User: The target is acylphosphatase from Lichenihabitantaceae.

Target sequence: MREAATIKFSGTLDPARFCEFLDHRARRLDLDTRLDGVGSEAVTVTVEGEPDLIDAFEMACSLGPANCLVREVERCAPALSRDAT

Starting minibinder sequence: NAEFIIEFFREEFLEMLEKYADDPELMKIGLKKARKYIKKFIRKYPDLEEVQEEAEELLEAVRAEERAAKRR

Computed backbone of the complex, before any changes:
């Protein structure tokens, strides 16, 4: 069972460090990621894989690497999944 | 695999303790987040006794760190 989720992590971020952390954790959890937006106040990522591993990925990123503080985590509505018509 | 996910959570928790060791306010925020996510995970696997025991041990570690931060 594979699902996709778009997750926005908001707070005070070092974008380079956060994206490296995010990629490392996604690889450990066997997840595919695509960066939808990257900035010092938020990073938005679309992640695909097993739902339980996506939840673990969200948890890890919400804690984040050193010098990043994630204050809010939000699941965004999937915008493009219906375009397969 | 639930057991893999609990070990993953434990490693993230331990890394967080080192990262926020010098910032008690960030430590408090991180500990509260860890507790929320671990509790959510426990609810997904209510029938897996081993997963529940490992997750509860991790929750106890989180609570112990919260008490230590408050005690200063």
């Amino acid at each position: 069972m594979r699902e996709a989720a778009t997750i926005k992590f908001s707070g005070t971020l070092d974008p380079a460090r956060f994206c490296e952390f995010l990629d490392h954790r996604a690889r450990r959890l066997d997840l595919d990621t695509r960066l939808d937006g990257v900035g010092s106040e938020a990073v938005t990522v679309t992640v695909e894989g097993e739902p339980d591993l996506i939840d673990a990925f969200e948890m890890a990123c919400s804690l984040g690497p050193a010098n990043c503080l994630v204050r809010e985590v939000e699941r965004c509505a999937p915008a493009l999944s219906r375009d397969a018509t | 695999n639930a057991e893999f996910i609990i070990e993953f959570f434990r490693e993230e928790f331990l890394e967080m303790l080192e990262k926020y060791a010098d910032d008690p306010e960030l430590m408090k925020i991180g500990l509260k987040k860890a507790r929320k996510y671990i509790k959510k995970f426990i609810r997904k696997y209510p029938d897996l006794e081993e997963v529940q025991e490992e997750a509860e041990e991790l929750l106890e570690a989180v609570r112990a760190e919260e008490r230590a931060a408050k005690r200063r």

All structures and effects on binding here are computed, not measured. What does K33R/Y37F/Y45H do to the binder?

Model: The modelled interaction gets stronger, and this variant becomes the baseline. On the binder's second helix, R33 keeps the lysine's hydrogen bonds to the backbone of target S62 and V70 and adds one to target R71, plausibly because arginine offers more donors. F37 gives up tyrosine's hydrogen bond to target E58 and lies against D55, A56 and M59. In the following loop, H45 still hydrogen-bonds to target D52. The replacements come together, so none can take the credit alone.

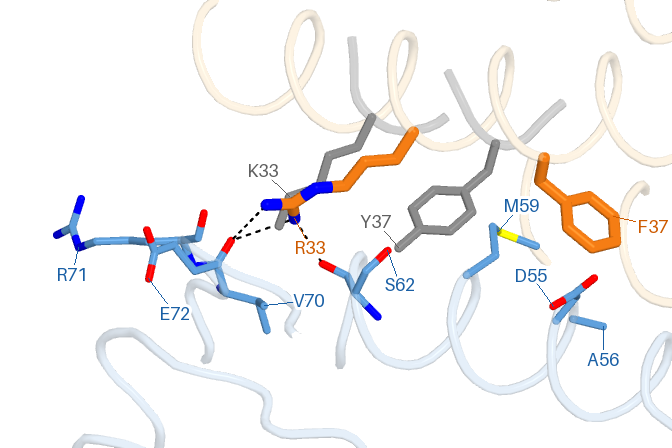
K33R and Y37F near target D55, M59, S62, V70 and R71, with old side chains gray, new ones orange and target residues blue. These views use one predicted model apiece and draw its polar contacts as dashes; the text counts only contacts that most of the models share.

User: What happens with F9Y/A34V?

Model: This pair is predicted to strengthen binding and is carried forward. Y9, on the first helix, touches target A56 as well as the M59 that phenylalanine already meets. V34 reaches target L63, where alanine makes no lasting contact. Both slightly larger side chains may fill out the fit against this nonpolar patch.

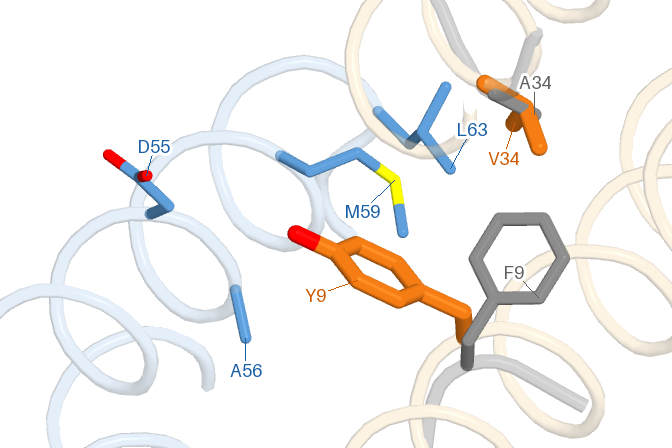
F9Y and A34V beside target A56, M59 and L63.

User: And I5V/E15Y/F37M?

Model: The modelled interaction gets much weaker, so the baseline stays. V5 withdraws from target D52 and L53, and Y15 trades a salt bridge with target R25 for contact with F21. M37 still meets target D55 and M59 but loses E58. A flexible methionine may cover that helix less well than a flat ring, though the replacements cannot be separated here.

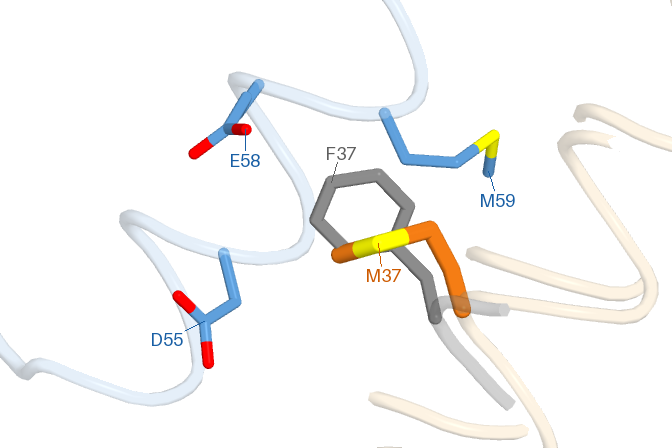
F37M with target D55, E58 and M59.

User: How does Y9D/E12D/Y20L fare?

Model: It is predicted to weaken binding greatly and is dropped. No reliable bound arrangement emerges, so the new contacts are unknown. In the baseline, Y9 rests on target A56 and M59, E12 pairs with target R25 while lying across M59 and A60, and Y20 hydrogen-bonds to the backbone of target L63. Aspartate probably suits the nonpolar site at position 9 poorly, and leucine has no hydroxyl to replace that of Y20.

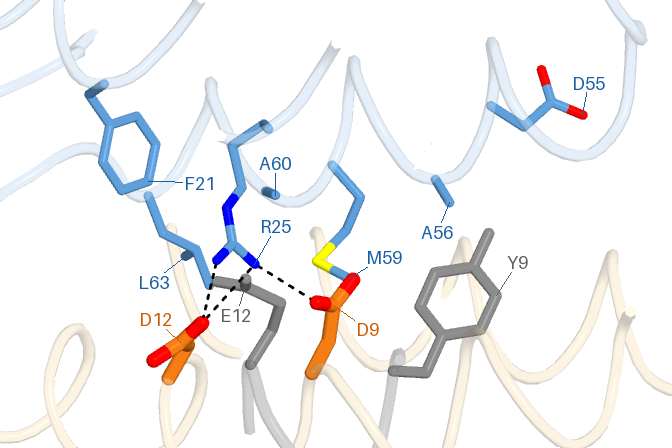
E12D and Y9D among target R25, A56, M59 and A60.

User: What about E12D/E15D/R33P?

Model: Predicted binding is far weaker, and the baseline is unchanged. D12 keeps the salt bridge to target R25 but, being a carbon shorter, loses M59 and A60. D15 hardly reaches R25. P33 touches target S62 but cannot donate arginine's hydrogen bonds, and proline may also distort the binder's second helix.

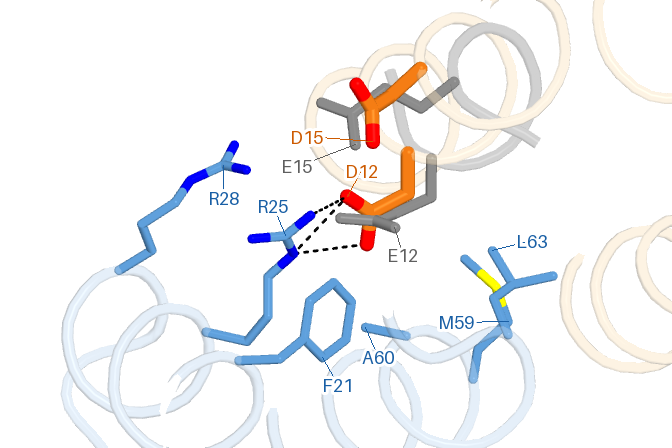
E12D and E15D near target R25, M59 and A60.

User: What does N1S/I5V/E66M do?

Model: The modelled interaction gets stronger, making this the new baseline. The contacts do not explain why. Positions 1 and 66 have no stable contact with the target before or after, V5 only grazes target D52 and L53, and binder V34 loosens from target L63. Valine is evidently tolerated at position 5, which suggests that the loss with I5V/E15Y/F37M comes from the other replacements.

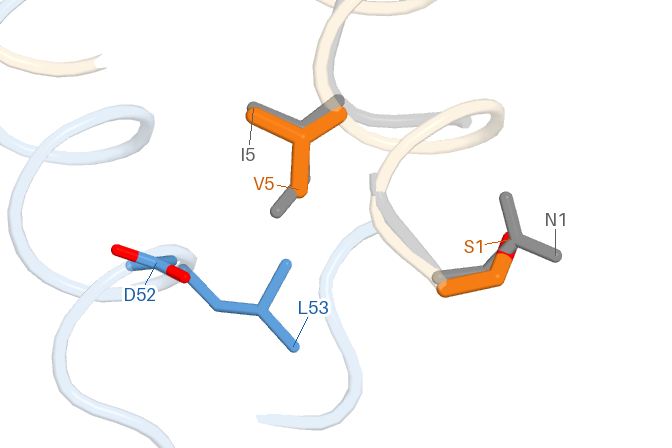
I5V and N1S with target D52 and L53.

User: And A2P/F13K/R71A in the binder?

Model: That variant is predicted to weaken binding and is set aside. None of these positions holds a contact with the target, in either form. The cause could be indirect: a charged lysine in place of F13 may disturb the packing that supports the binder's first helix.

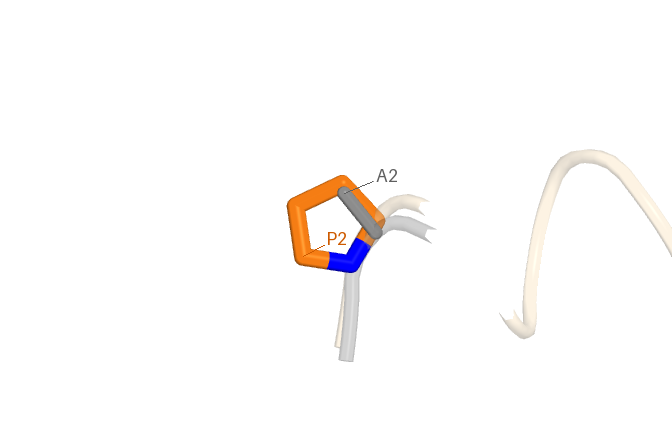
A2P, with no target residue close enough to be drawn.

User: What comes of G30W/F37I?

Model: The modelled interaction becomes much weaker, and the baseline stands. W30 settles on target L63, which glycine scarcely reaches, but I37 retains only M59, losing D55 and E58. Farther along the same binder helix, K40 and F41 lose their packing against target D55 and D52. The bulky tryptophan may shift the helix, or branched isoleucine may substitute poorly for the ring.

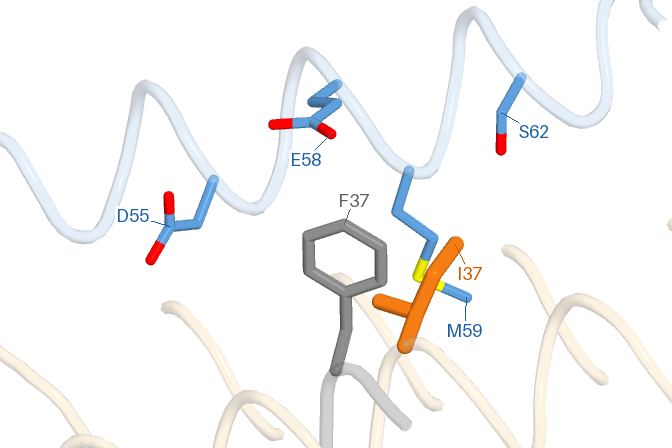
F37I beside target D55, E58, M59 and S62.

User: How about E25A/D47G?

Model: Predicted binding is essentially unchanged, so neither replacement is kept. Binder position 25, in the second helix, and position 47, in a loop, stay out of steady contact with the target. Removing their negative charges appears to matter little.

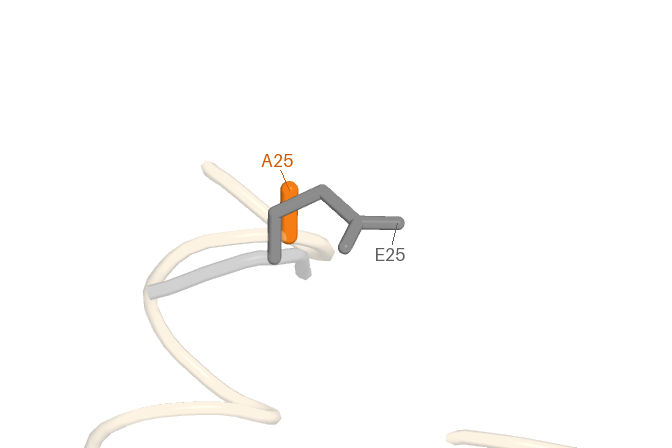
E25A, with no target residue near enough to show.

User: And I29M/F41L/D47G?

Model: The modelled interaction stays about level, as does the choice of baseline. M29 gains a contact with target L69, while the smaller L41 largely slips off target D52, and G47 remains clear of the target. The gain and loss may cancel, or both contacts may be minor.

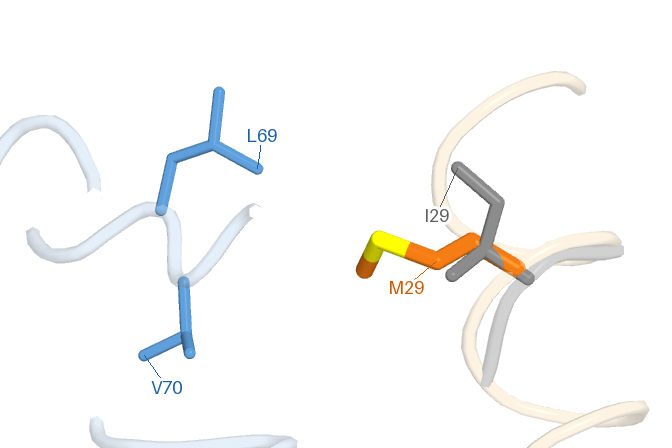
I29M next to target L69 and V70.

User: What does E49P/K70R change?

Model: It leaves predicted binding about the same and is not adopted. Both positions lie in the binder's third helix and make no persistent contact with the target. Proline is probably tolerated here because position 49 sits near the start of the helix, where a backbone hydrogen-bond donor is less necessary.

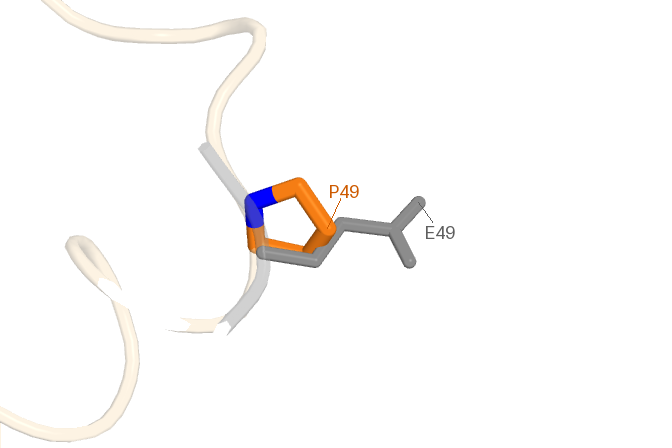
E49P, with no target residue within drawing range.

User: What about E15A/E50D/R72M?

Model: The modelled interaction holds roughly steady, and the baseline remains. A15 loses the salt bridge to target R25, while binder positions 50 and 72 stay away from the interface. That bridge therefore looks dispensable, perhaps because binder E12 also pairs with R25.

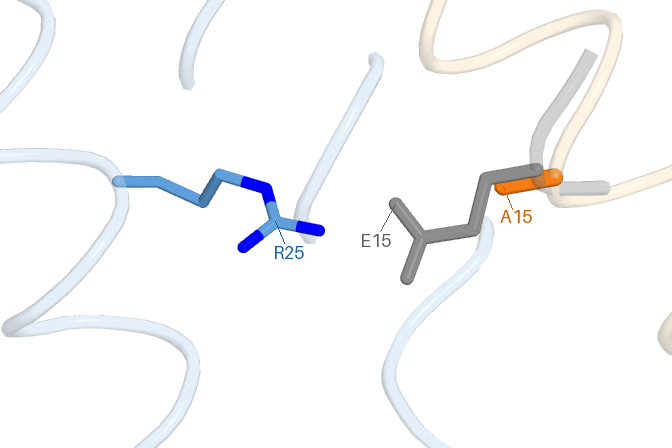
E15A opposite target R25.

User: How does E12F/R33Y turn out?

Model: It is predicted to weaken binding sharply and is discarded. F12 lies against target M59, A60 and L63 but cannot pair with R25. Y33 touches target M59 and S62 but loses the hydrogen bonds to the backbone of S62, V70 and R71. Binder Y20 also loses its bond to target L63. Added aromatic surface seems a poor exchange for these polar links.

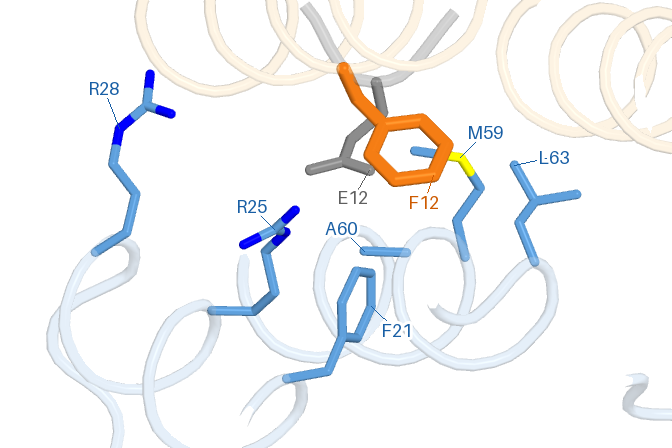
E12F among target R25, M59, A60 and L63.

User: And E11Q/E12D/F37M?

Model: The modelled interaction is far weaker, so the baseline holds. Neutral Q11 gives up the salt bridge to target R28. D12 still pairs with target R25 and touches A60 but misses M59, and M37 again loses target E58. Every variant containing D12 so far does badly, hinting that glutamate's length matters along with its charge, although E12D never appears alone.

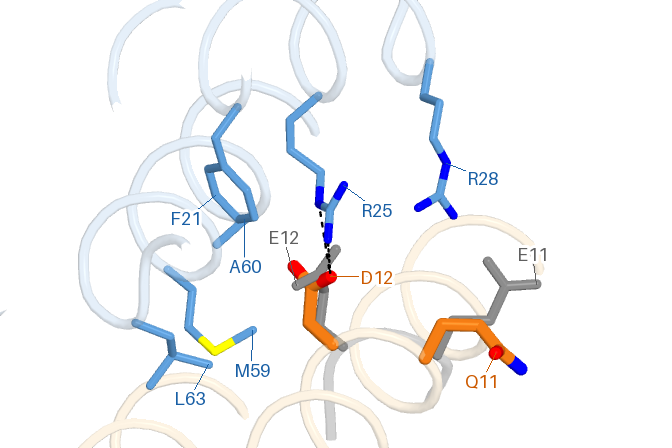
E12D and E11Q near target R25, R28, M59 and A60.

User: What happens with F41K/H45Y?

Model: Binding is predicted to weaken considerably, and the pair is not kept. K41 forms salt bridges with target D52 and D55 where phenylalanine rests on D52. Y45, restoring the starting residue, both hydrogen-bonds to D52 and leans on it, while binder K40 loses packing against D55. These contacts do not account for so large a drop. Possibly a nonpolar residue at 41, either phenylalanine or leucine, helps hold the binder's own shape.

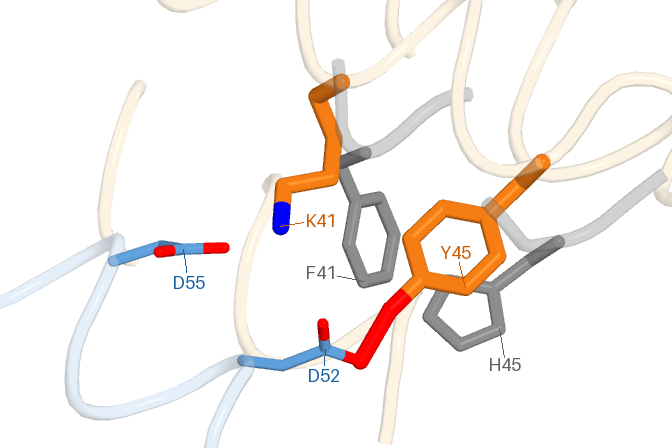
F41K and H45Y with target D52 and D55.

User: What about L26V/R33Q/V34I?

Model: The modelled interaction gets weaker, leaving the baseline in place. V26 loses a faint contact with target L69, and I34 sits more closely against target M59 and L63. Q33 hydrogen-bonds to target S62 but no longer reaches the backbone of V70 or R71. Losing arginine's reach is a plausible cause, consistent with the proline and tyrosine variants.

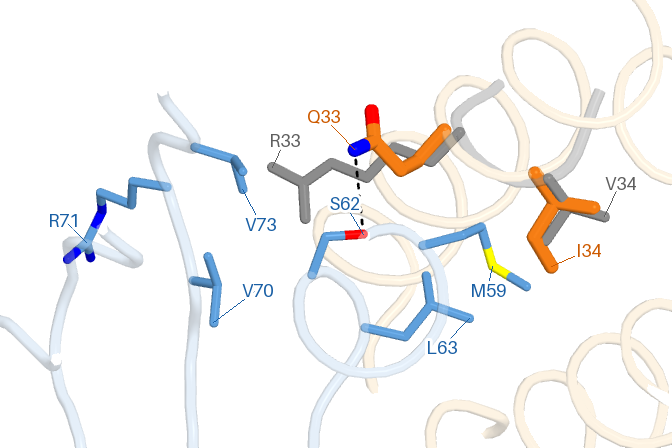
R33Q and V34I near target M59, S62, L63, V70 and R71.

User: And F37Y/K40H/K44V?

Model: Predicted binding barely moves, and the baseline is retained. Y37 recovers the hydrogen bond to target E58 and lies against E58 and M59. H40 loses the salt bridge to target D55 but also removes a positive charge near target R75, while V44 loses the bridges to D52 and D55. Either these exposed bridges contribute little, or the other effects compensate.

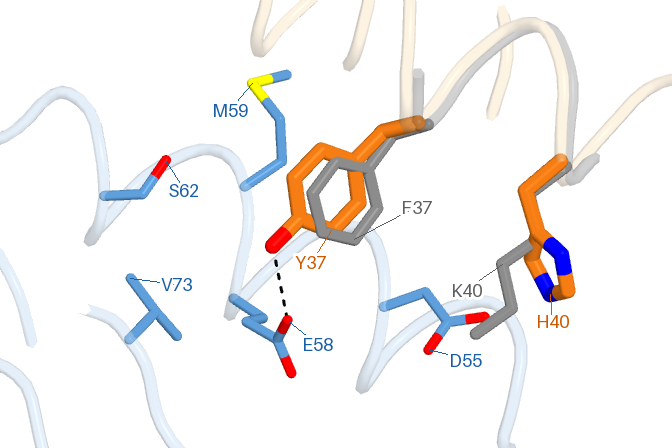
F37Y and K40H beside target D55, E58 and M59.

User: What does E11D/E15R/F37L do?

Model: It is predicted to weaken binding and goes no further. The shorter D11 fails to reach target R28. R15 touches target F21 and L63 and hydrogen-bonds to the G64 backbone, but brings positive charge close to R25. L37 loses target E58. Nearby contacts rearrange too: binder K19 gains backbone bonds to target P65 and C68, while Y20 and R33 lose theirs to L63 and S62, so the cause is hard to assign.

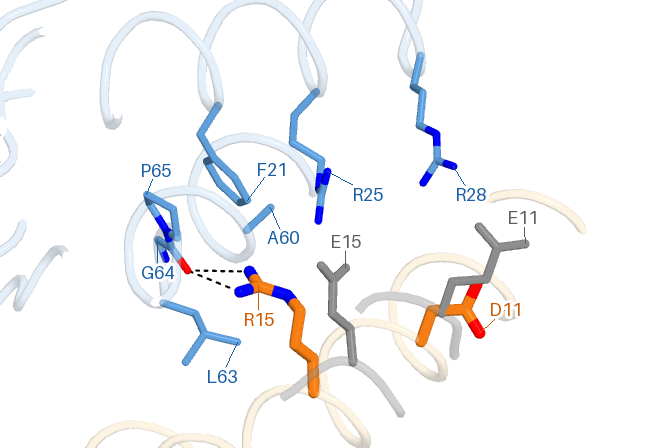
E15R and E11D among target F21, R25, R28, L63 and G64.

User: And Y20H/F37M?

Model: The modelled interaction weakens, and the baseline is kept. The shorter H20 loses tyrosine's hydrogen bond to the backbone of target L63. M37 once more meets target D55 and M59 without E58. Binder V34 regains contact with target L63, apparently too little to make up the difference.

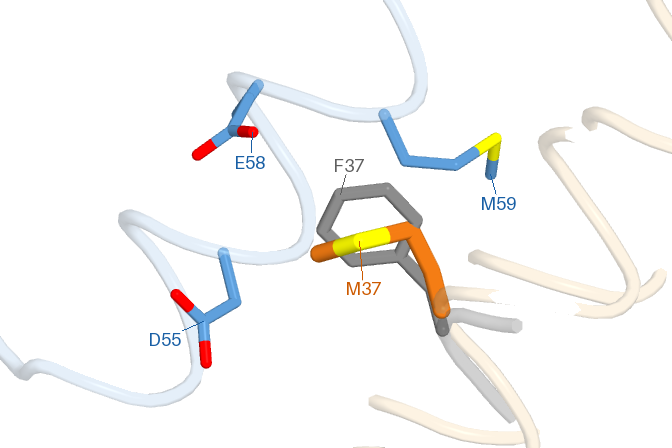
F37M against target D55, E58 and M59.

User: Which design is best overall, and what does this target want from a binder?

Model: The best carries K33R/Y37F/Y45H, F9Y/A34V and N1S/I5V/E66M, and is predicted to bind far more strongly than the starting design.

Final sequence: SAEFVIEFYREEFLEMLEKYADDPELMKIGLKRVRKFIKKFIRKHPDLEEVQEEAEELLEAVRAEMRAAKRR

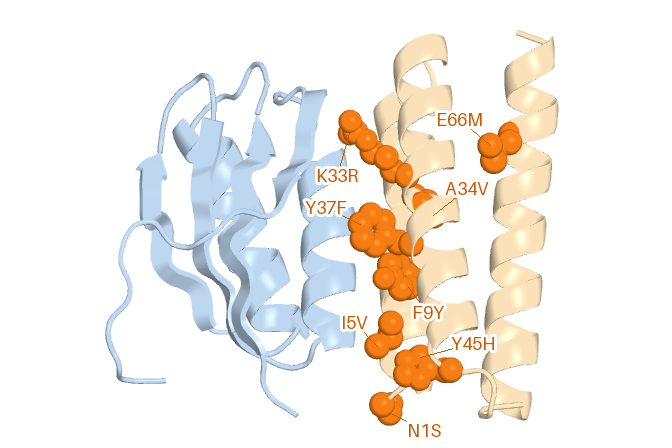
The final complex, with the target pale blue, the binder pale orange and side chains that differ from the start as orange spheres.

The predictions favor nonpolar and aromatic side chains over the target's helices, bordered by polar ones long enough to reach their partners. On the binder's first helix, F4, F8, Y9 and M16 cover target L29, L53, A56, M59, A60 and L63, although of these binder positions only 9 is varied. Glutamate is favored at 12, where it pairs with target R25 and lies across M59 and A60, and at 11, facing target R28. Tyrosine at 20 reaches the target's L63 backbone.

On the second helix, the predictions favor arginine at 33 for the target's S62, V70 and R71 backbone, an aromatic ring at 37 against target E58 and M59, and a nonpolar residue at 41. The salt bridges from binder positions 15, 40 and 44 appear more negotiable.

Since replacements always come in groups, these preferences are inferences. The predictions argue against shortening the acids at 11 and 12, putting charge at 9, 13 or 41, giving up arginine at 33, or replacing the ring at 37 with methionine, leucine or isoleucine.